# Shaping a nanobody against a bacterial response regulator

Our target is a bacterial response regulator, possibly just one domain of the full protein. Here is its sequence: MAVKRKKIVLIVDNNRDIRSYLRHLLQSSFDEYDLELFTEASSDTALKTIKEKNGAIDLVFTNIERPGIDGYTFIHAVKQKYPHISIIICSGSARRGDLEEMSQDNLIVGYIRKPIKDQVFISQVRSIFDAQNLVRIGFEKRDG

And here is the nanobody we start from: EVQLVESGGGLVQAGGSLRLSCVASGISIGFFRWAWYRQPPGNERDWVATILKEVATYADSVKGRFTVSRDNAKNTLYLQMNSLEPEDTATYYCWDISDDIWGQGTLVTVSS

Predicted starting complex, target first:
């Protein structure tokens, strides 16, 4: 009878172990949500997934350092077309100045430094979902 | 070196108010996610509130009574605590979530 809120999450990282770890952590830590999870290894496949969903994605996790289209270019492409999508960078080597600039430009809503600590990850995701739920109350009232 | 120093704790009667401060050095408080946690005597740390930019979220037990804010010019995070109850008695900590850095805490005691 209780209706869980739906959250659609995309994980973009060329490392299979990272994709698997984050999927597991999301599933085990946010069972109060109806989670729909996608994982992609590259910017190209991630952009295709976002387009197929018509931008209906609540949260994207992305690394920066990967072959092909790099994570910064990917983030810019996503936010230019889908500014409502929340993006977190998960990176082992991203420079603080670059991260701060992207936050100031409203391109990202946080970062998680690798290696990923469970409590840091969980705390950030919970904060993002809570903030989104406040905005969604207004949107749901408009659907008449 | 990043340091977080909490202050503003003390003894207050139930129904009273306090404002806690967390002064950051070595890092700008204006970016990313920051939180307040509290540790009641003999218990584990409990989440109180989290803020990113202008958006804050709160634990149910403090909603409507506590407010998080920040002053980027002073590099300081605030927790305004109103309508205090004895159950709010705890050591209060600020947390730089992204860097996983905690302050040393400030003690708040609420007497009945």
């Amino acid at each position: 009878m209780a209706v869980k809120r739906k959250k659609i999450v995309l994980i973009v990282d060329n490392n299979r172990d990272i994709r698997s770890y984050l999927r597991h952590l999301l599933q085990s830590s946010f069972d109060e949500y109806d989670l729909e999870l996608f994982t992609e290894a590259s910017s190209d496949t991630a952009l295709k997934t976002i387009k197929e969903k018509n931008g209906a994605i609540d949260l994207v996790f992305t690394n920066i350092e990967r072959p092909g289209i790099d994570g910064y270019t990917f983030i810019h492409a996503v936010k230019q077309k889908y500014p409502h999508i929340s993006i977190i960078i998960c990176s082992g080597s991203a420079r603080r100045g670059d991260l701060e600039e992207m936050s100031q430009d409203n391109l990202i809503v946080g970062y998680i430094r690798k290696p990923i600590k469970d409590q840091v990850f969980i705390s950030q995701v919970r904060s993002i979902f809570d903030a989104q739920n406040l905005v969604r109350i207004g949107f749901e009232k408009r659907d008449g | 070196e990043v340091q977080l120093v909490e202050s503003g704790g003390g003894l207050v009667q139930a129904g009273g108010s306090l404002r806690l401060s967390c002064v950051a050095s070595g890092i700008s408080i204006g970016f990313f996610r920051w939180a307040w946690y509290r540790q009641p005597p003999g218990n584990e740390r409990d989440w109180v509130a989290t803020i990113l930019k202008e958006v804050a979220t709160y634990a149910d037990s403090v909603k409507g009574r506590f407010t998080v804010s920040r002053d980027n010019a002073k590099n300081t995070l605030y927790l305004q605590m109103n309508s205090l109850e004895p159950e709010d008695t705890a050591t209060y900590y600020c947390w730089d979530i992204s860097d996983d850095i905690w302050g040393q805490g400030t003690l708040v005691t609420v007497s009945s």

The site spans a helix carrying R96, E100 and S103, a loop and strand running from N106 to R113, and, beyond K117, a helix from Q119 to V135. We number each chain sequentially, without an antibody scheme. Every structure and outcome here is computed, not measured. Each trial modifies the best design so far, which we call the incumbent.

## Trial 1: I27Y

Let's begin in CDR1, where the binder's I27 rests against the target's R96, and make the substitution I27Y.

The variant ranks far lower, so we keep the starting design. It cannot be placed reliably on the target, which leaves no contacts to explain the result. Perhaps tyrosine is too bulky here.

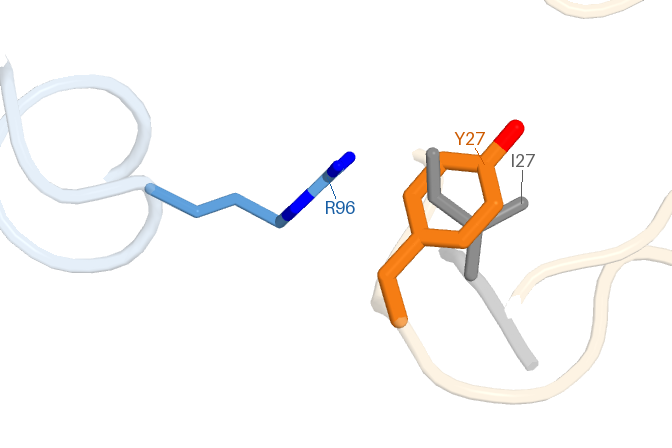
I27Y beside target R96, with the old side chain gray, the new one orange and the target's residues blue. The close-ups each come from a single predicted structure, whose polar contacts are dashed; the text counts only contacts that most of the models share.

## Trial 2: R33P and K53R

Now we pair R33P with K53R. In CDR1, R33 hydrogen-bonds to the target's Q124, S127 and V109 backbone, and leans on I128. In CDR2, K53 bonds to the target's N106 and S103 backbone.

This pair is predicted to bind better and becomes the incumbent. Yet P33 only grazes the target, and R53 keeps just the S103 bond. Elsewhere, binder L52 and V55 gain contact with target I128 and A131 respectively, while binder F31 shifts from target E100 to Q104. Better nonpolar packing may outweigh the lost bonds, though we cannot credit either substitution alone.

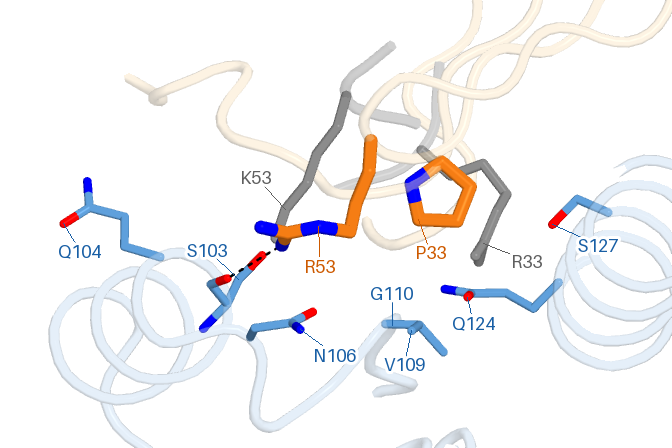
R33P and K53R with target S103, N106, V109, Q124 and S127.

## Trial 3: P33H and V55E

Next come P33H and V55E. The proline lightly brushes target V109, G110, Q124 and S127, while the CDR2 valine sits against target A131 and L134.

Predicted binding is greatly diminished, and the incumbent stays. H33 recovers much of what the original arginine touched, including hydrogen bonds to target S127 and the V109 backbone, but E55 finds no lasting partner. A charge facing a nonpolar patch is a plausible cost, although histidine may contribute too.

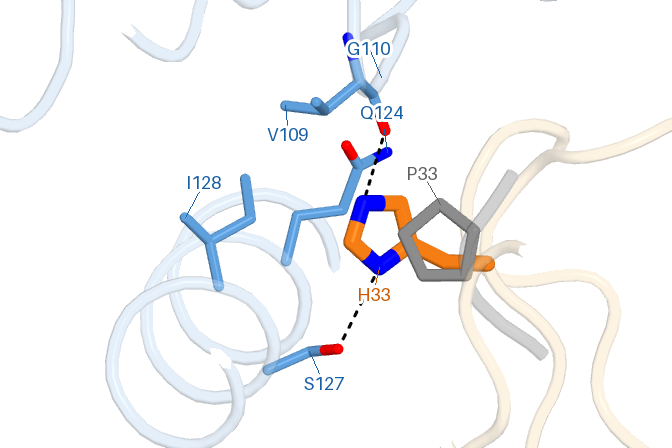
P33H among target V109, G110, Q124, S127 and I128.

## Trial 4: S28T, F31L and I97M

Here we combine S28T, F31L and I97M. In CDR1, S28 hardly reaches target E100, and F31 lies against target Q104. In CDR3, I97 meets target S123 and Q124.

The combination ranks higher, and we carry all three forward. T28 hydrogen-bonds to target E100 through both side chain and backbone. L31 fits against target E100, S103 and Q104, its backbone bonding to S103, while M97 keeps isoleucine's partners. Binder R53 and S98 also gain bonds to the target backbone, at I108 and Y111. A closer fit of CDR1 along the helix seems likely to help, but the individual effects are unresolved.

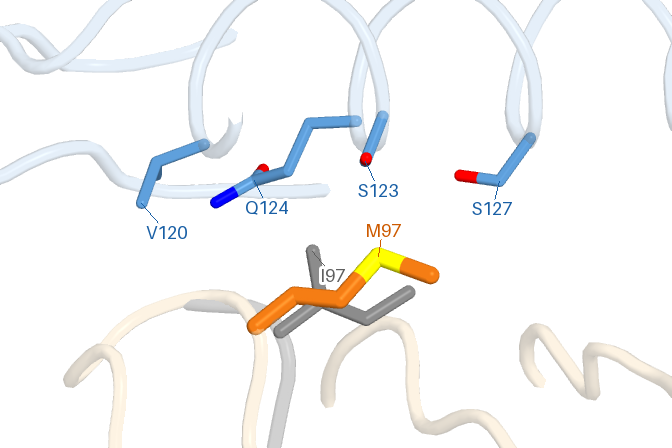
I97M near target V120, S123, Q124 and S127.

## Trial 5: G26E and F32T

Within CDR1, we try G26E and F32T. G26 only skims target R96, whereas F32 nestles among target L99, E100, S103 and the stretch from I108 to Y111.

The result is predicted to bind far worse, and we discard it. No dependable arrangement of the complex emerges. Threonine probably cannot fill the space the ring occupies between helix and strand, though losing glycine's flexibility could also disturb the loop.

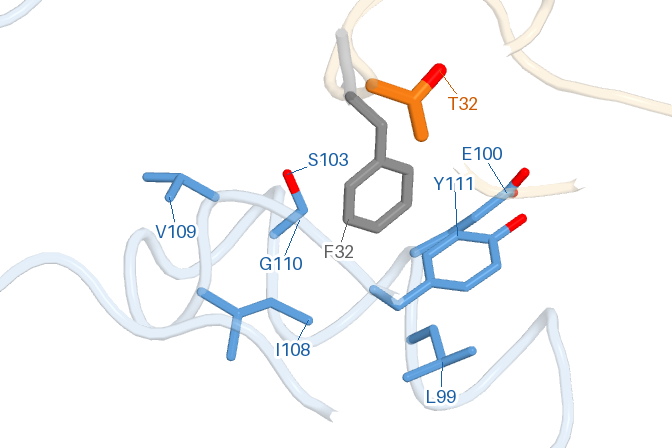
F32T, with the variant laid onto the earlier design's pose, among target L99, E100, S103 and I108 to Y111.

## Trial 6: T57I

Over in CDR2, T57 touches the target's D130 and L134. T57I keeps a branched side chain but removes the hydroxyl.

This substitution is predicted to boost binding, and it joins the incumbent. I57 still meets target D130 and trades L134 for A131. Presumably a hydrocarbon side chain suits the small, nonpolar alanine on this face of the helix.

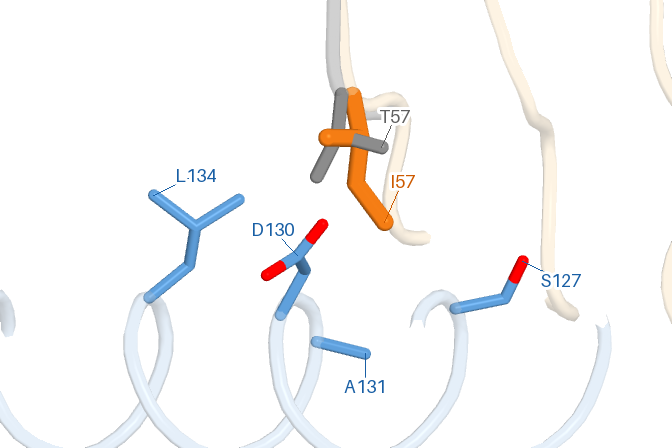
T57I alongside target S127, D130, A131 and L134.

## Trial 7: P33H and D99F

We now couple P33H with D99F. P33 has only glancing contact with target V109, G110 and Q124. D99, in CDR3, forms salt bridges with target R96 and R113, and both touches and hydrogen-bonds to Y111.

This design ranks far below the incumbent and is dropped. H33 meets target Q124 and I128. F99 still touches target Y111, but the salt bridges and hydrogen bond vanish, and CDR1 loses some contacts too. The missing charge is a natural suspect, although we never see histidine on its own.

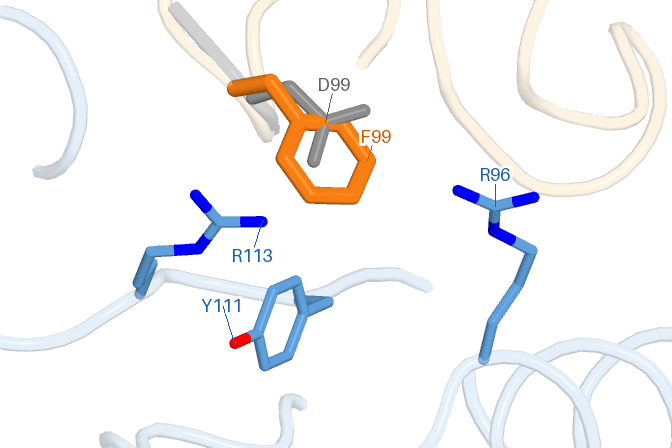
D99F with target R96, Y111 and R113.

## Trial 8: S98T

What about adding a methyl group with S98T? This CDR3 serine lies against target Y111 and hydrogen-bonds to its backbone and to target Q124.

The ranking is essentially unchanged, so serine stays. T98 touches target R96 and Y111 without those hydrogen bonds. Among other shifts, binder D96 gains a salt bridge to target R96, while binder T28 loses its bonds to target E100. The gains and losses appear to cancel.

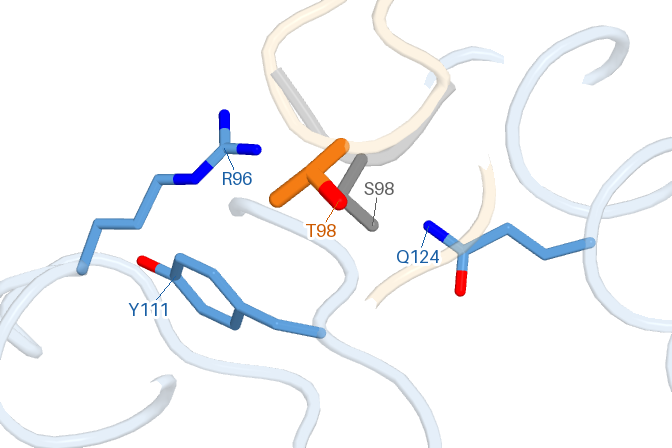
S98T beside target R96, Y111 and Q124.

## Trial 9: T28N and D100Y

Consider T28N together with D100Y. Binder T28 hydrogen-bonds to target E100. The binder's D100, in CDR3, makes a salt bridge with target K117 and touches V120.

Together they are predicted to diminish binding sharply, and neither is kept. The modelled complex is too uncertain for us to read new contacts. Tyrosine cannot supply the charge that pairs with lysine, and asparagine may fit less well than threonine, so either could be responsible.

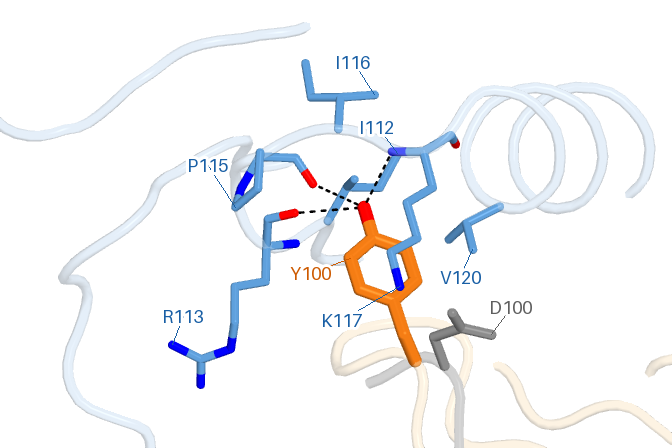
D100Y near target R113, K117 and V120.

## Trial 10: L52Y

Back in CDR2, L52 rests against target I128, and L52Y puts an aromatic ring there.

The variant ranks far lower, so we retain leucine. Y52 reaches both V109 and I128 on the target, while binder I57 moves from target A131 to L134. The contacts alone don't explain so large a drop. Tyrosine may crowd this nonpolar spot or bury its hydroxyl without a partner.

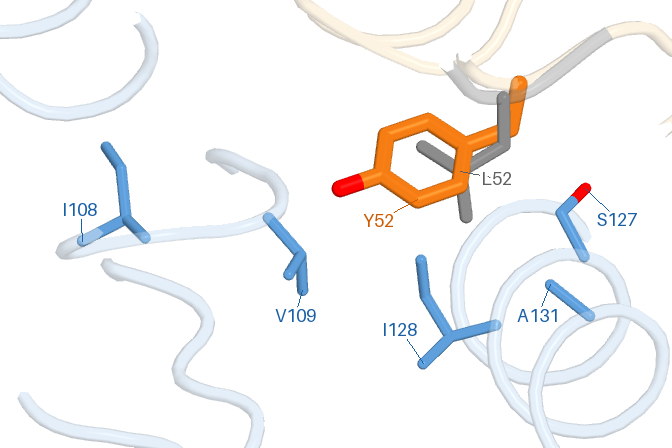
L52Y among target I108, V109, S127, I128 and A131.

## Trial 11: S98T and D99Q

This time S98T accompanies D99Q. Recall that binder S98 bonds to target Y111 and Q124, while binder D99 engages target R96, R113 and Y111.

Predicted binding is far worse, and the incumbent stands. T98 still touches target Y111, but Q99 merely brushes target R96, and binder F32 loses contact with Y111. Because S98T alone is roughly neutral, suspicion falls on D99Q. Apparently an uncharged polar group cannot replace a carboxylate beside these arginines.

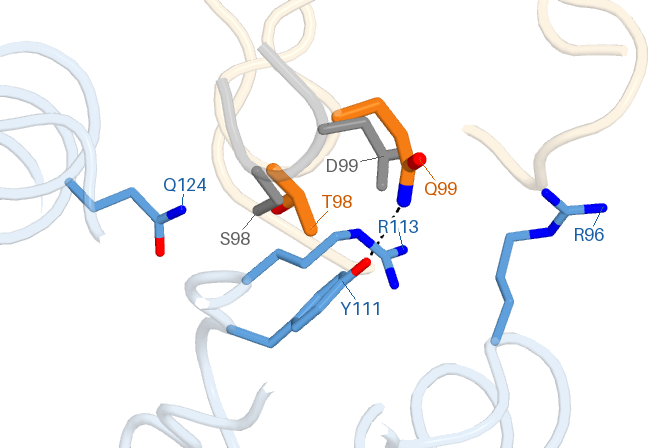
S98T and D99Q with target R96, Y111, R113 and Q124.

## Trial 12: L31N and R53Y

We turn to L31N and R53Y. Binder L31 lies along target E100, S103 and Q104, and binder R53 hydrogen-bonds to target S103, N106 and the I108 backbone.

The pair ranks lower and is set aside. N31 makes only faint contact, while Y53 leans on target N106 and V109 without arginine's hydrogen bonds. Binder T28 and D96 gain interactions with target R96, but these seemingly cannot offset what is lost around S103. Either substitution might dominate.

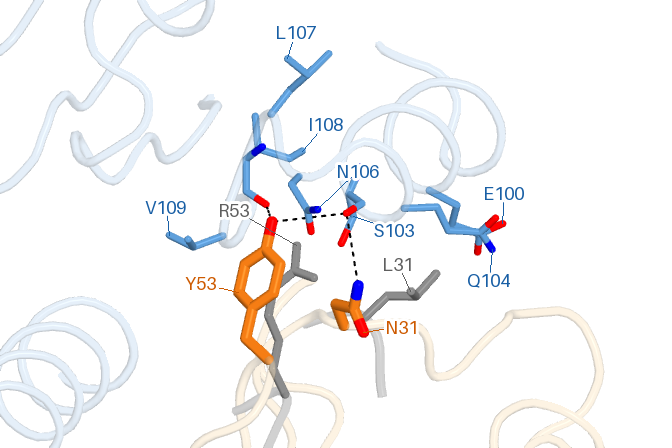
L31N and R53Y around target E100, S103, Q104, N106, I108 and V109.

## Trial 13: W34M and D99E

Now take W34M with D99E. W34, in CDR1, has no persistent contact with the target, while binder D99 pairs with target R96 and R113 and bonds to Y111.

This variant is predicted to bind better and takes over as the incumbent. E99 preserves those interactions and also lies against target R96, although binder S98 loses its bond to target Q124. Glutamate's extra reach may present the same charge more comfortably. M34 makes no lasting target contact either, but it could act within the nanobody, so the credit remains unassigned.

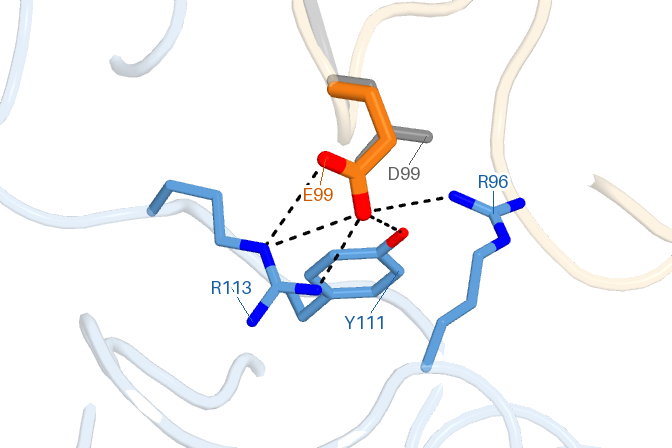
D99E beside target R96, Y111 and R113.

## Trial 14: R53E and E99L

R53E reverses a charge, and E99L removes one. Binder R53 currently bonds to target S103, N106 and I108, and binder E99 to target R96, R113 and Y111.

The design ranks far lower, and we keep neither substitution. The binder's E53 and L99 scarcely reach target V109 and R96, respectively, and binder F32 loses target Y111. Both changes plausibly hurt: glutamate's side chain cannot donate hydrogen bonds to backbone carbonyls, and leucine cannot form salt bridges.

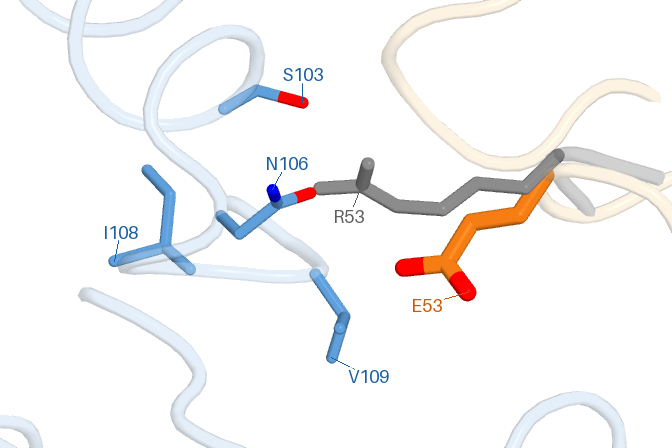
R53E with target S103, N106, I108 and V109.

## Trial 15: L31R

With L31R, we place a positive charge where the CDR1 leucine touches target E100, S103 and Q104.

The substitution is predicted to diminish binding greatly, so leucine remains. R31 does form a salt bridge with target E100 and keeps its backbone bond to S103. However, leucine's packing disappears, binder T28 loses its bonds to target E100, and binder F32 loses target V109. The new bridge seems to displace more than it provides.

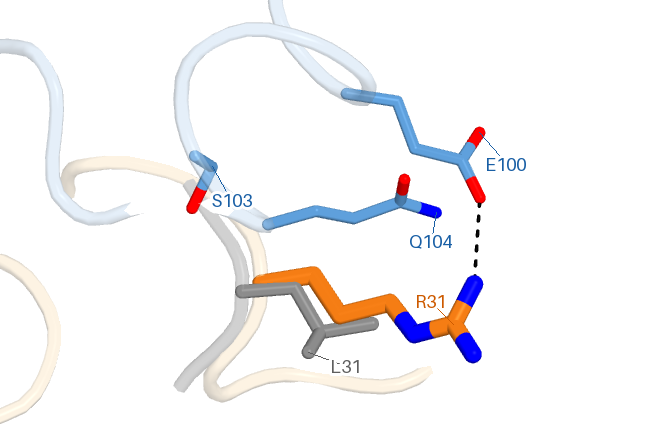
L31R, with the old binder laid onto the new pose, beside target E100, S103 and Q104.

## What this target wants from a binder

Our best design overall has this sequence: EVQLVESGGGLVQAGGSLRLSCVASGITIGLFPMAWYRQPPGNERDWVATILREVAIYADSVKGRFTVSRDNAKNTLYLQMNSLEPEDTATYYCWDMSEDIWGQGTLVTVSS

It carries S28T, F31L, R33P, W34M, K53R, T57I, I97M and D99E. It ranks far higher than the start, and its interface is predicted with confidence.

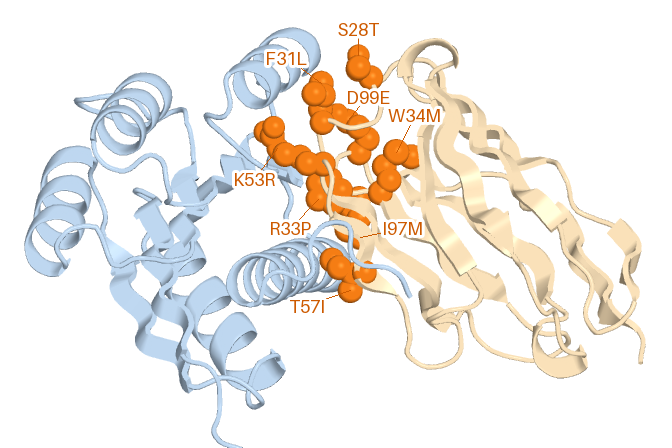
The whole final complex, target pale blue and binder pale orange, with side chains that differ from the start as orange spheres.

First, the predictions favor an acidic CDR3 facing the target's basic residues. Binder position 99 is the clearest case, with glutamate engaging target R96, R113 and Y111. Every variant lacking an acid there ranks far lower, though each carries another substitution. Binder D96 and D100 add salt bridges to target R96 and K117.

Second, they favor well-fitted nonpolar side chains. Binder I27 and L31 lie along the helix bearing target E100, with F32 between that helix and the strand. Binder L52, V55, I57, W95 and M97 cover the target helix from V120 to L134.

Third, they favor designs with hydrogen-bond donors at binder positions 28 and 53: threonine facing target E100, and arginine facing S103, N106 and I108. Binder position 33, by contrast, accommodates a proline that contributes little direct contact.

Finally, the predictions argue against tyrosine at binder positions 27 and 52 and arginine at 31. Less directly, they discourage shrinking F32, placing histidine at 33, charging V55, or giving up R53 or the acids at 99 and 100. On this surface, judge each new contact by what its neighbors lose.